The target is a putative esterase. The site of interest is formed by helical residues, among them a hydrophobic group flanked by lysines, and by the loops next to them. The binder is a 77-residue miniprotein. All structures and binding effects described here are computed, and none is measured.

Target sequence: MRKVLTAAAAVALFTTAIASTAGTAVAAPRADAGPPSSNAAGTASSPIKTNERNGSFDLQSHRGGRGEWTEESLAAFANSLKLGVSTLELDTHLTEEGKVIVWHDDTIQANKCVDTSPATPGDAEFPYVGDRVADLSLAQIKTLDCGFKQLPGYPEQDVIEGNRIAELKDVFQLVRDYGAKKVRFNVETKVEDGQAGGEGSVALTKAVVTEIYMAGMSGRTTVQSFDWSTLNYTKKIAPQLPTVALSSGDAWLQVGRPGAAPELGGIDIDDYDGSLAKAARAQGYDVISPAFASVTPKMIAEAHEFGLPVIPWTVNTTADMARLIDLGVDGIITDYPTRLRTLMNGRGLKLPQAYGKL

Starting binder: MGFELQIDKDDEDENDWAISIVEKMIDEMDDDADDEDIAYLSLVSRNIYRKLNPRSKRRLVRLVRRRRPDILRKVLE

Predicted structure:
Amino acid sequence: MRKVLTAAAAVALFTTAIASTAGTAVAAPRADAGPPSSNAAGTASSPIKTNERNGSFDLQSHRGGRGEWTEESLAAFANSLKLGVSTLELDTHLTEEGKVIVWHDDTIQANKCVDTSPATPGDAEFPYVGDRVADLSLAQIKTLDCGFKQLPGYPEQDVIEGNRIAELKDVFQLVRDYGAKKVRFNVETKVEDGQAGGEGSVALTKAVVTEIYMAGMSGRTTVQSFDWSTLNYTKKIAPQLPTVALSSGDAWLQVGRPGAAPELGGIDIDDYDGSLAKAARAQGYDVISPAFASVTPKMIAEAHEFGLPVIPWTVNTTADMARLIDLGVDGIITDYPTRLRTLMNGRGLKLPQAYGKL
Amino acid sequence: MGFELQIDKDDEDENDWAISIVEKMIDEMDDDADDEDIAYLSLVSRNIYRKLNPRSKRRLVRLVRRRRPDILRKVLE
């Protein structure tokens, strides 16, 4: 299935166990890329300058570093801050009553969570494992133990025992509690499979933008998506937020296949010569984040000609990290932020700042 | 501390959504909110006020007067 983004990135790699120590933190290049606070209508976020890096390589911990800690947990995000990363990368869904939670899948996955007790006595909807997030309240979701075992395929993952699914606002508050003023957020709108461009896309985008604004994080947050209609809607309602076009390769882009794609916000990639970079430039997106196996020298050259950073996902082996750095990518989204930080240190790249709780 | 929201003044749902941001910020503000939090609430409320249609402007003023009269002057600036 084309949604095997996780399989292409994570499973094939069988990562080398690399233990490393965090070095000196380095400021992320676009941590404050948000537009001026006043009426800067349509102020395009300047992309991170390509090939002119001031030691600002974007180290992004994927779901907080799911190869090292229970994914999307507050502890994983805290450990990322202690390690020192440029960006916390995370996924969002809406609960039934419209709360924004940090969670990747459309449903509660049995290999990630276990039922405990109903949220209220006699809840006819219990048990909750296997249910769509959209059909559960926050109160029901908070009963799930999402730290009960190590995820298969991640033998280095430290289990965060008793983990509860967090709200997006909790991650923003955690970063404030750490005084981590240079850390950025890359927030994914996870529209349910098959629903791209629908009512759910609008609802999720409005809710995510609301949380970013309520937390005062608009100057430090990018919105990423495989549903490009959410990027288009972000640009409409919150033009100061930079947008990141996720891509899963030529088959996902439908290169060579006539017709508009709802995942691409209604464009046909072939109107842009099958090029992710040309499509992103034409749509006014600020970053491209292709699956790492689809990155080519041509893609990077084209993106950089347009001033678009290239930040591939999910890059988990040191060999692939090194290859992509040598190709000239501008950052990496990884399940193993310690491995990437160690490689960056060995390469003499400036390291993102580490933080302790205040 | 930047804030920029775009709404269609003729779309009542978008006006309602913009007001709801201010209301949620007020609802979630702790008793020990510091001057930075209050300044940010003022900034957001003022920028939203300027974007609203006339009826929604009156609704926001009533909300602020009732719940946070201390920022009302800054909202109207």

At the outset, the binder's N-terminal loop runs along target Y213, I237, P239 and Q240. Its first helix faces target K206, T210 and M214, with salt bridges to K236 and K169, and its second helix presents Y40 to target Y213 and G216. Each trial is compared with the working design, the best so far.

The first trial swaps Q to E at position 6 and W to F at position 17. Binder Q6, in the loop, pairs backbones with target I237 and rests on I237 and P239; W17, in the first helix, lies against K206 and I237 and hydrogen-bonds to T210. The pair is predicted to reduce affinity. The binder shifts, E6 keeps the backbone pairing, and both residues lose their packing on I237. F17 retains only K206, plausibly because its ring is smaller and lacks the indole NH.

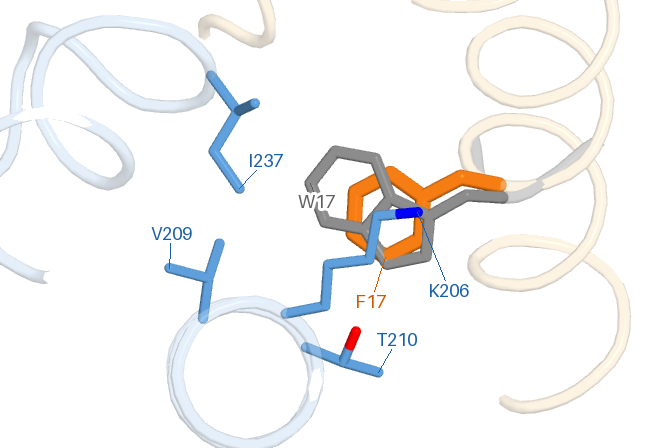
W to F at position 17 near target K206, T210 and I237, with the old side chain gray, the new one orange and target residues blue. These views use one predicted model apiece and draw its polar contacts as dashes; the text counts only contacts that most of the models share.

The second trial swaps E to P at position 4 and E to H at position 28. Binder E4 hydrogen-bonds through its backbone to target Y213 and Q240, while E28, in the first helix, forms a salt bridge with K169 and touches M214. The takeaway from the prediction is that binding deteriorates sharply. No reliable placement emerges. Proline lacks a backbone NH and histidine lacks the negative charge, so either could be responsible.

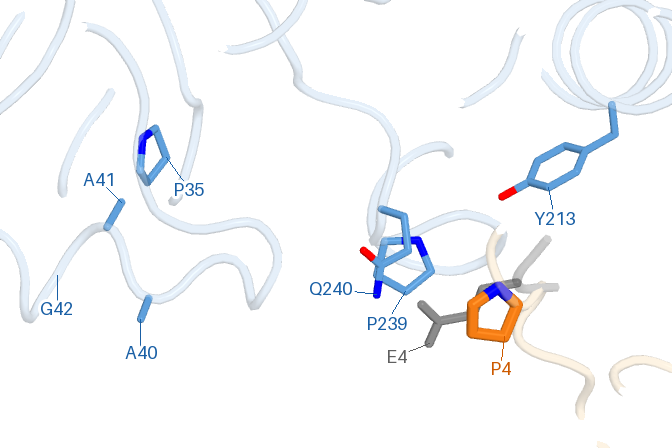
E to P at position 4, with target Y213, P239 and Q240.

The third trial swaps E to L at position 4 and I to K at position 21. Besides its backbone bonds, binder E4 rests on target P239 and Q240; I21, in the first helix, only grazes T210 and M214. Modeling suggests a large loss of affinity. Again the binder cannot be placed with confidence. A charge beside the target's methionine may be costly, as may a nonpolar residue at position 4.

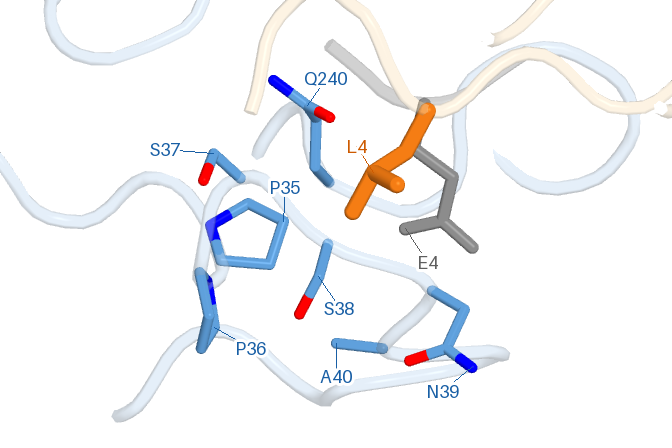
E to L at position 4, laid onto the earlier pose, with target P35 to A40 and Q240.

The fourth trial swaps G to S at position 2 and E to D at position 4. Binder G2 bonds through its backbone to target S218 and Q240, and E4 to Y213 and Q240. These swaps make predicted binding stronger, and both enter the working design. In a shifted pose, S2 keeps the S218 bond and reaches Q240 with its side chain, while D4 preserves the glutamate's contacts. The hydroxyl or the shorter acid may fit the loop better; their effects cannot be separated.

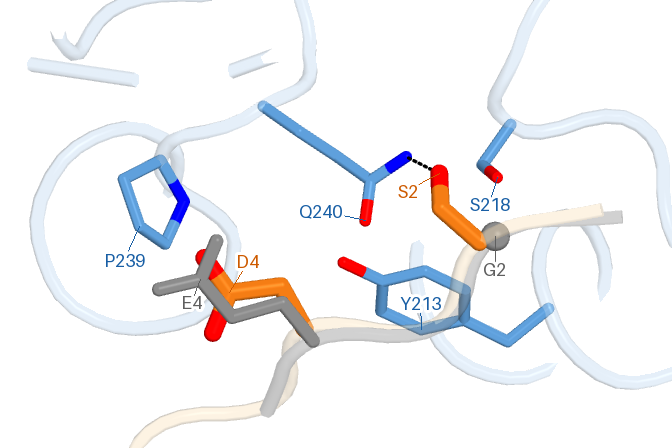
G to S at position 2 and E to D at position 4, the old binder laid onto the new pose, with target Y213, S218, P239 and Q240.

The fifth trial swaps L to K at position 5 and D to N at position 27. Binder L5 lies on target Y213, and D27 has no lasting target contact. Predicted binding is greatly impaired. Neither new residue holds the target. As the pose moves, binder F3 and D4 leave Y213 and S2 leaves S218, although E14 gains contacts with Y233 and K236. Lysine is probably a poor substitute for leucine against an aromatic ring.

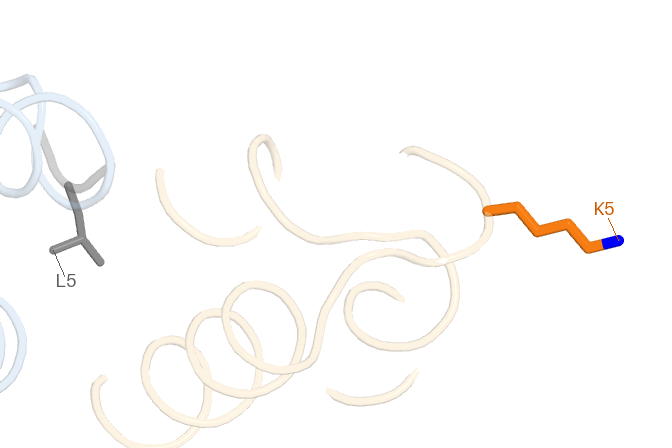
L to K at position 5, the old binder laid onto the new pose, with no target residue near enough to draw.

The sixth trial swaps L to M at position 5, on target Y213, and D to N at position 37, a second-helix residue without steady target contact. Compared with the working design, the pair is predicted to reduce affinity greatly. M5 still meets Y213, but the pose shifts, with binder Q6 losing its packing on I237 and W17 gaining V209. Leucine's shape may matter as well as its hydrophobicity, though the lost charge at 37 could also contribute.

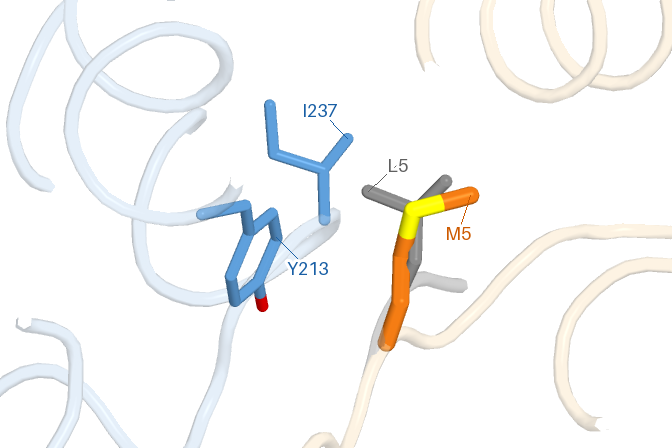
L to M at position 5, with target Y213 and I237.

The seventh trial swaps E to Q at position 36 and Y to W at position 40, both in the second helix. Binder E36 makes no stable target contact; Y40 hydrogen-bonds to the backbone of target Y213 and sits against G216. Here the computed binding deteriorates severely. W40 reproduces both contacts, but the binder moves and D4 loses its bond to Y213. The contacts do little to explain so large a drop.

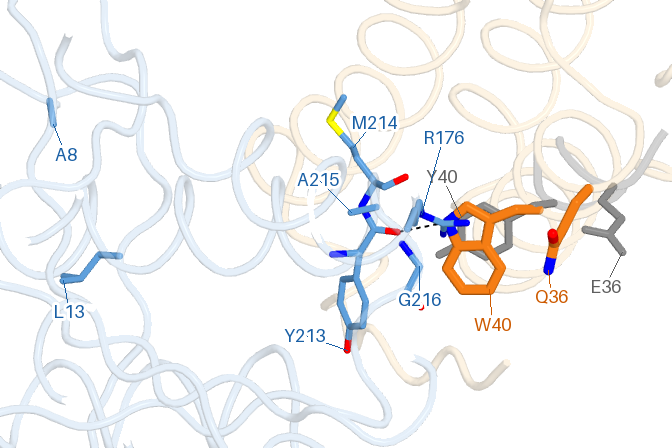
E to Q at position 36 and Y to W at position 40, with target R176, Y213, M214 and G216.

The eighth trial again swaps E to Q at position 36, now with Y to R at position 40, the residue bonded to target Y213. Modeling suggests that the binder loses much of its affinity. R40 bonds instead to the M214 backbone and touches A215, close to target R176, and the shifted pose brings binder E28 near target E211. Repulsion between like charges is a plausible cause, but Q36, shared with the previous trial, is also suspect.

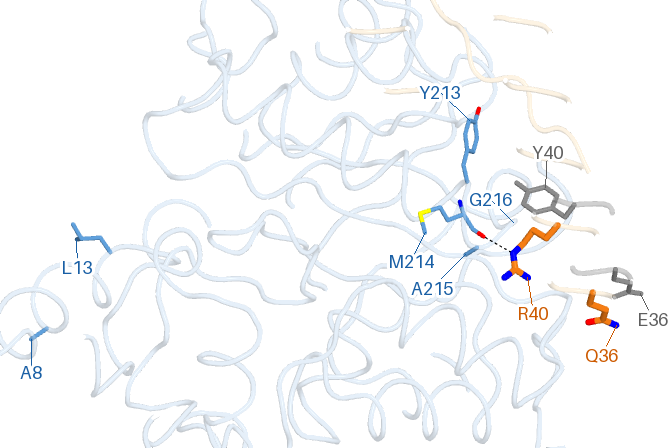
E to Q at position 36 and Y to R at position 40, with target Y213, M214, A215 and G216.

The ninth trial swaps F to L at position 3 and E to Q at position 14. Binder F3 rests on target Y213, while E14, in the first helix, now only brushes Y233 and K236. The swaps make predicted binding far weaker. There is no dependable pose to inspect. Losing an aromatic partner for Y213 is a reasonable explanation, since E14 has so little contact to give up.

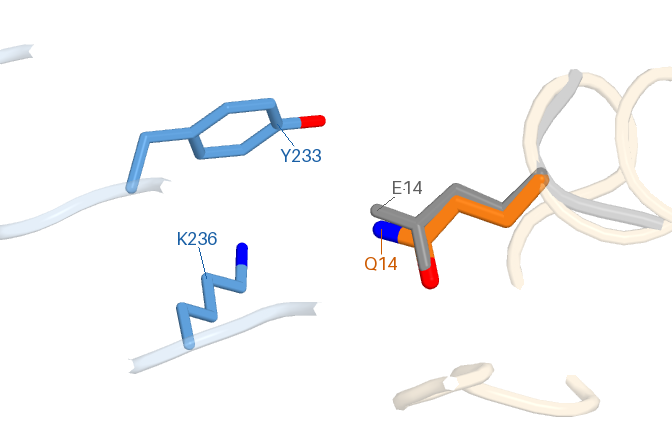
E to Q at position 14, laid onto the earlier pose, with target Y233 and K236.

The tenth trial swaps E to F at position 28 and E to K at position 36. Binder E28 pairs with target K169 and touches R2 and M214; E36 stays clear of the target. Binding is heavily impaired in the prediction. In a shifted pose, F28 keeps only M214, K36 finds no partner, and binder W17 gains V209. A phenyl ring probably cannot make up for the salt bridge, though the charge reversal may also count.

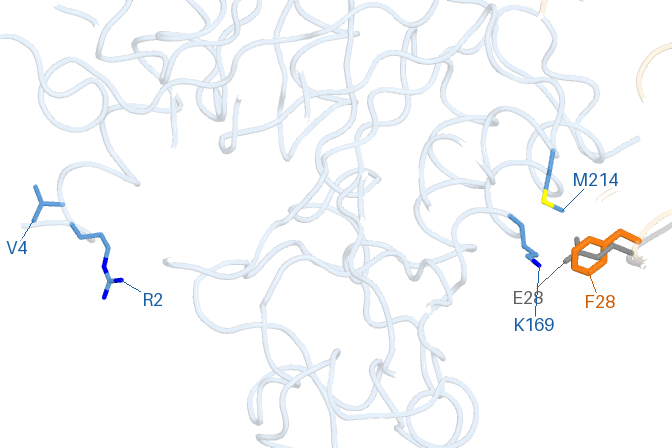
E to F at position 28, with target R2, K169 and M214.

The eleventh trial swaps E to P at position 28, the partner of target K169, and D to E at position 30, a loop residue that skims target R2. The pair is predicted to reduce affinity substantially. The binder moves, and neither new residue maintains a contact. Proline removes the charge and may also distort the helix.

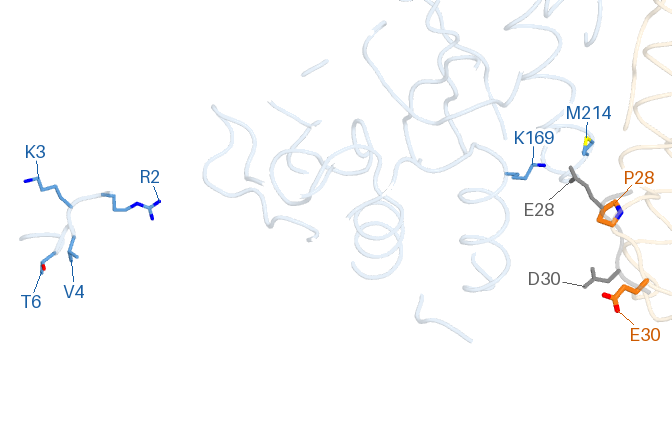
E to P at position 28 and D to E at position 30, with target R2, K169 and M214.

The twelfth trial swaps D to N at position 4 and E to N at position 28. Binder D4 lies along target Y213, P239 and Q240, and E28 pairs with K169. The computed verdict is that binding deteriorates greatly. N4 keeps all the aspartate's contacts, whereas N28 just grazes M214. This points to the lost salt bridge, consistent with the other swaps at 28, although position 4 loses its charge too.

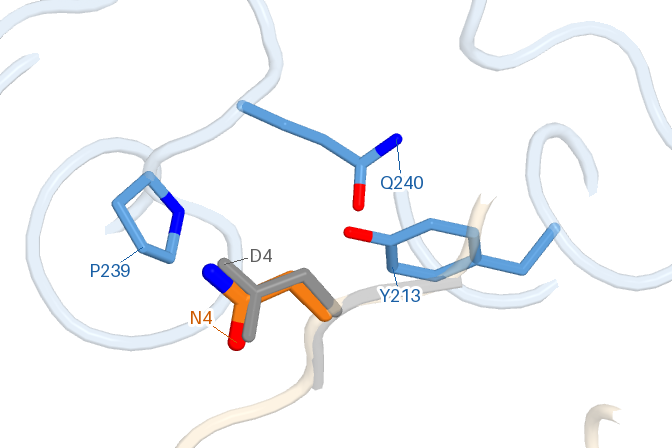
D to N at position 4, with target Y213, P239 and Q240.

The thirteenth trial swaps E to L at position 14 and L to F at position 43. Binder E14 is in marginal contact with target Y233 and K236, and L43, in the second helix, has no steady contact. Modeling suggests that the binder gains affinity, and both swaps are carried forward. L14 settles on I237, binder L5 gains A238 and W17 gains V209, while S2 and D4 lose their backbone bonds to S218 and Y213. Broader hydrophobic contact likely outweighs those losses. F43 stays off the target but could act through the binder's fold.

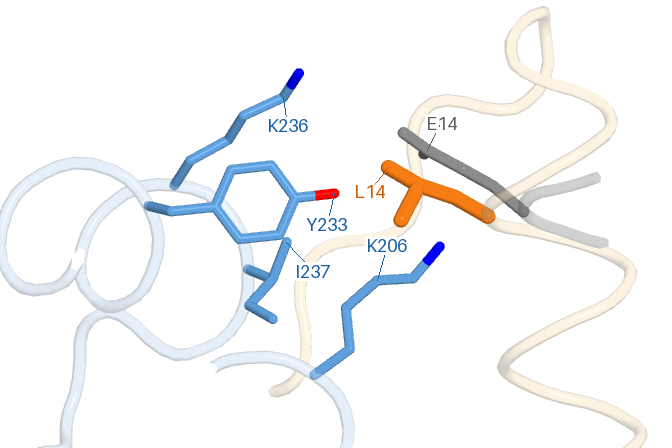
E to L at position 14, with target K206, Y233, K236 and I237.

The fourteenth trial swaps F to I at position 3 and L to V at position 5. Both old residues lie on target Y213, and L5 also meets A238. The swaps make binding much weaker in the model. Both new residues still touch Y213, but V5 loses A238 and binder Q6 no longer rests on I237. These smaller, beta-branched side chains may cover the surface less well.

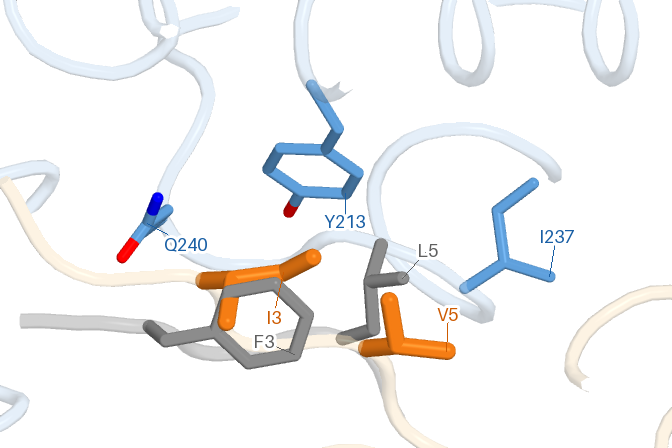
F to I at position 3 and L to V at position 5, the old binder laid onto the new pose, with target Y213, I237 and Q240.

The fifteenth trial swaps Q to N at position 6, beside target I237 and P239, and Y to L at position 40, beside Y213 and G216. Predicted binding is impaired. N6 keeps the glutamine's contacts and adds a hydrogen bond to the K236 backbone. L40 touches A215 and G216 but has no hydroxyl to offer the Y213 backbone, which seems the likelier cause.

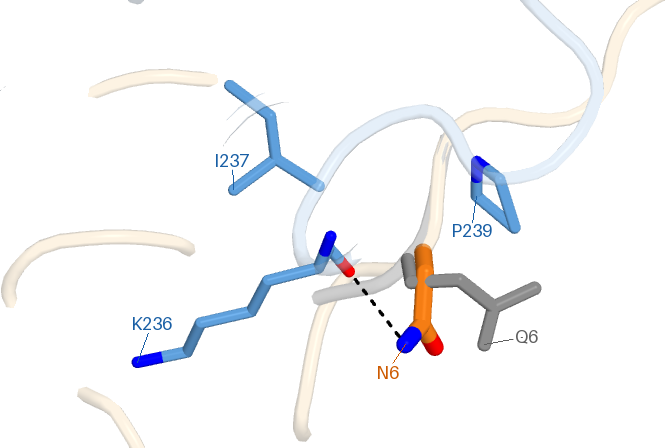
Q to N at position 6, with target K236, I237 and P239.

The sixteenth trial swaps D to W at position 13 and I to H at position 21, both in the first helix. Binder D13 grazes target K206, and I21 rests on T210. The pair is predicted to reduce affinity drastically. No convincing pose results. As with lysine earlier, a polar residue at 21 may be unwelcome, though a bulky tryptophan in place of an acid near K206 could also be to blame.

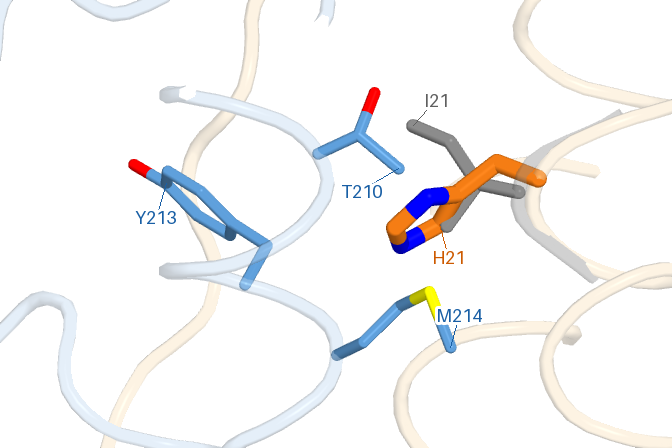
I to H at position 21, laid onto the earlier pose, with target T210, Y213 and M214.

The best design overall comes from the thirteenth trial and carries S2, D4, L14 and F43. It is predicted to bind far better than the starting design, with a confidently modeled interface.

Final binder: MSFDLQIDKDDEDLNDWAISIVEKMIDEMDDDADDEDIAYLSFVSRNIYRKLNPRSKRRLVRLVRRRRPDILRKVLE

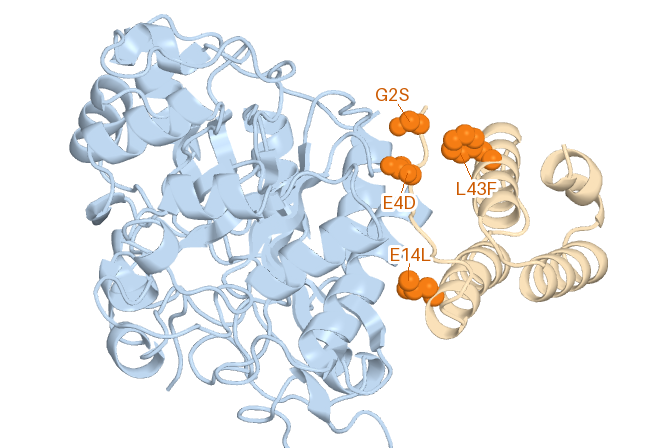
The final complex, with the target pale blue, the binder pale orange and side chains that differ from the start as orange spheres.

Because the swaps come in pairs, preferences at single positions remain inferences. In the binder's loop, the predictions favor an aromatic at 3 and leucine at 5 against target Y213, serine at 2 and aspartate at 4 beside Q240, and a backbone at 6 that pairs with I237. In the first helix, they favor leucine at 14 on target I237, tryptophan at 17 spanning K206, V209, T210 and I237, and a nonpolar residue at 21. Binder K24 and M25, never varied, cover target M214, with K24 also pairing with E211. Position 28 appears to need an acid for target K169, and position 40 a tyrosine for the Y213 backbone.

The predictions disfavor shrinking the hydrophobic anchors, putting charged or polar groups at 5 or 21, introducing proline at 4 or 28, and placing arginine near target R176. Even acids without steady target contacts deserve caution, since every pair that neutralizes or reverses one is predicted to bind far more weakly.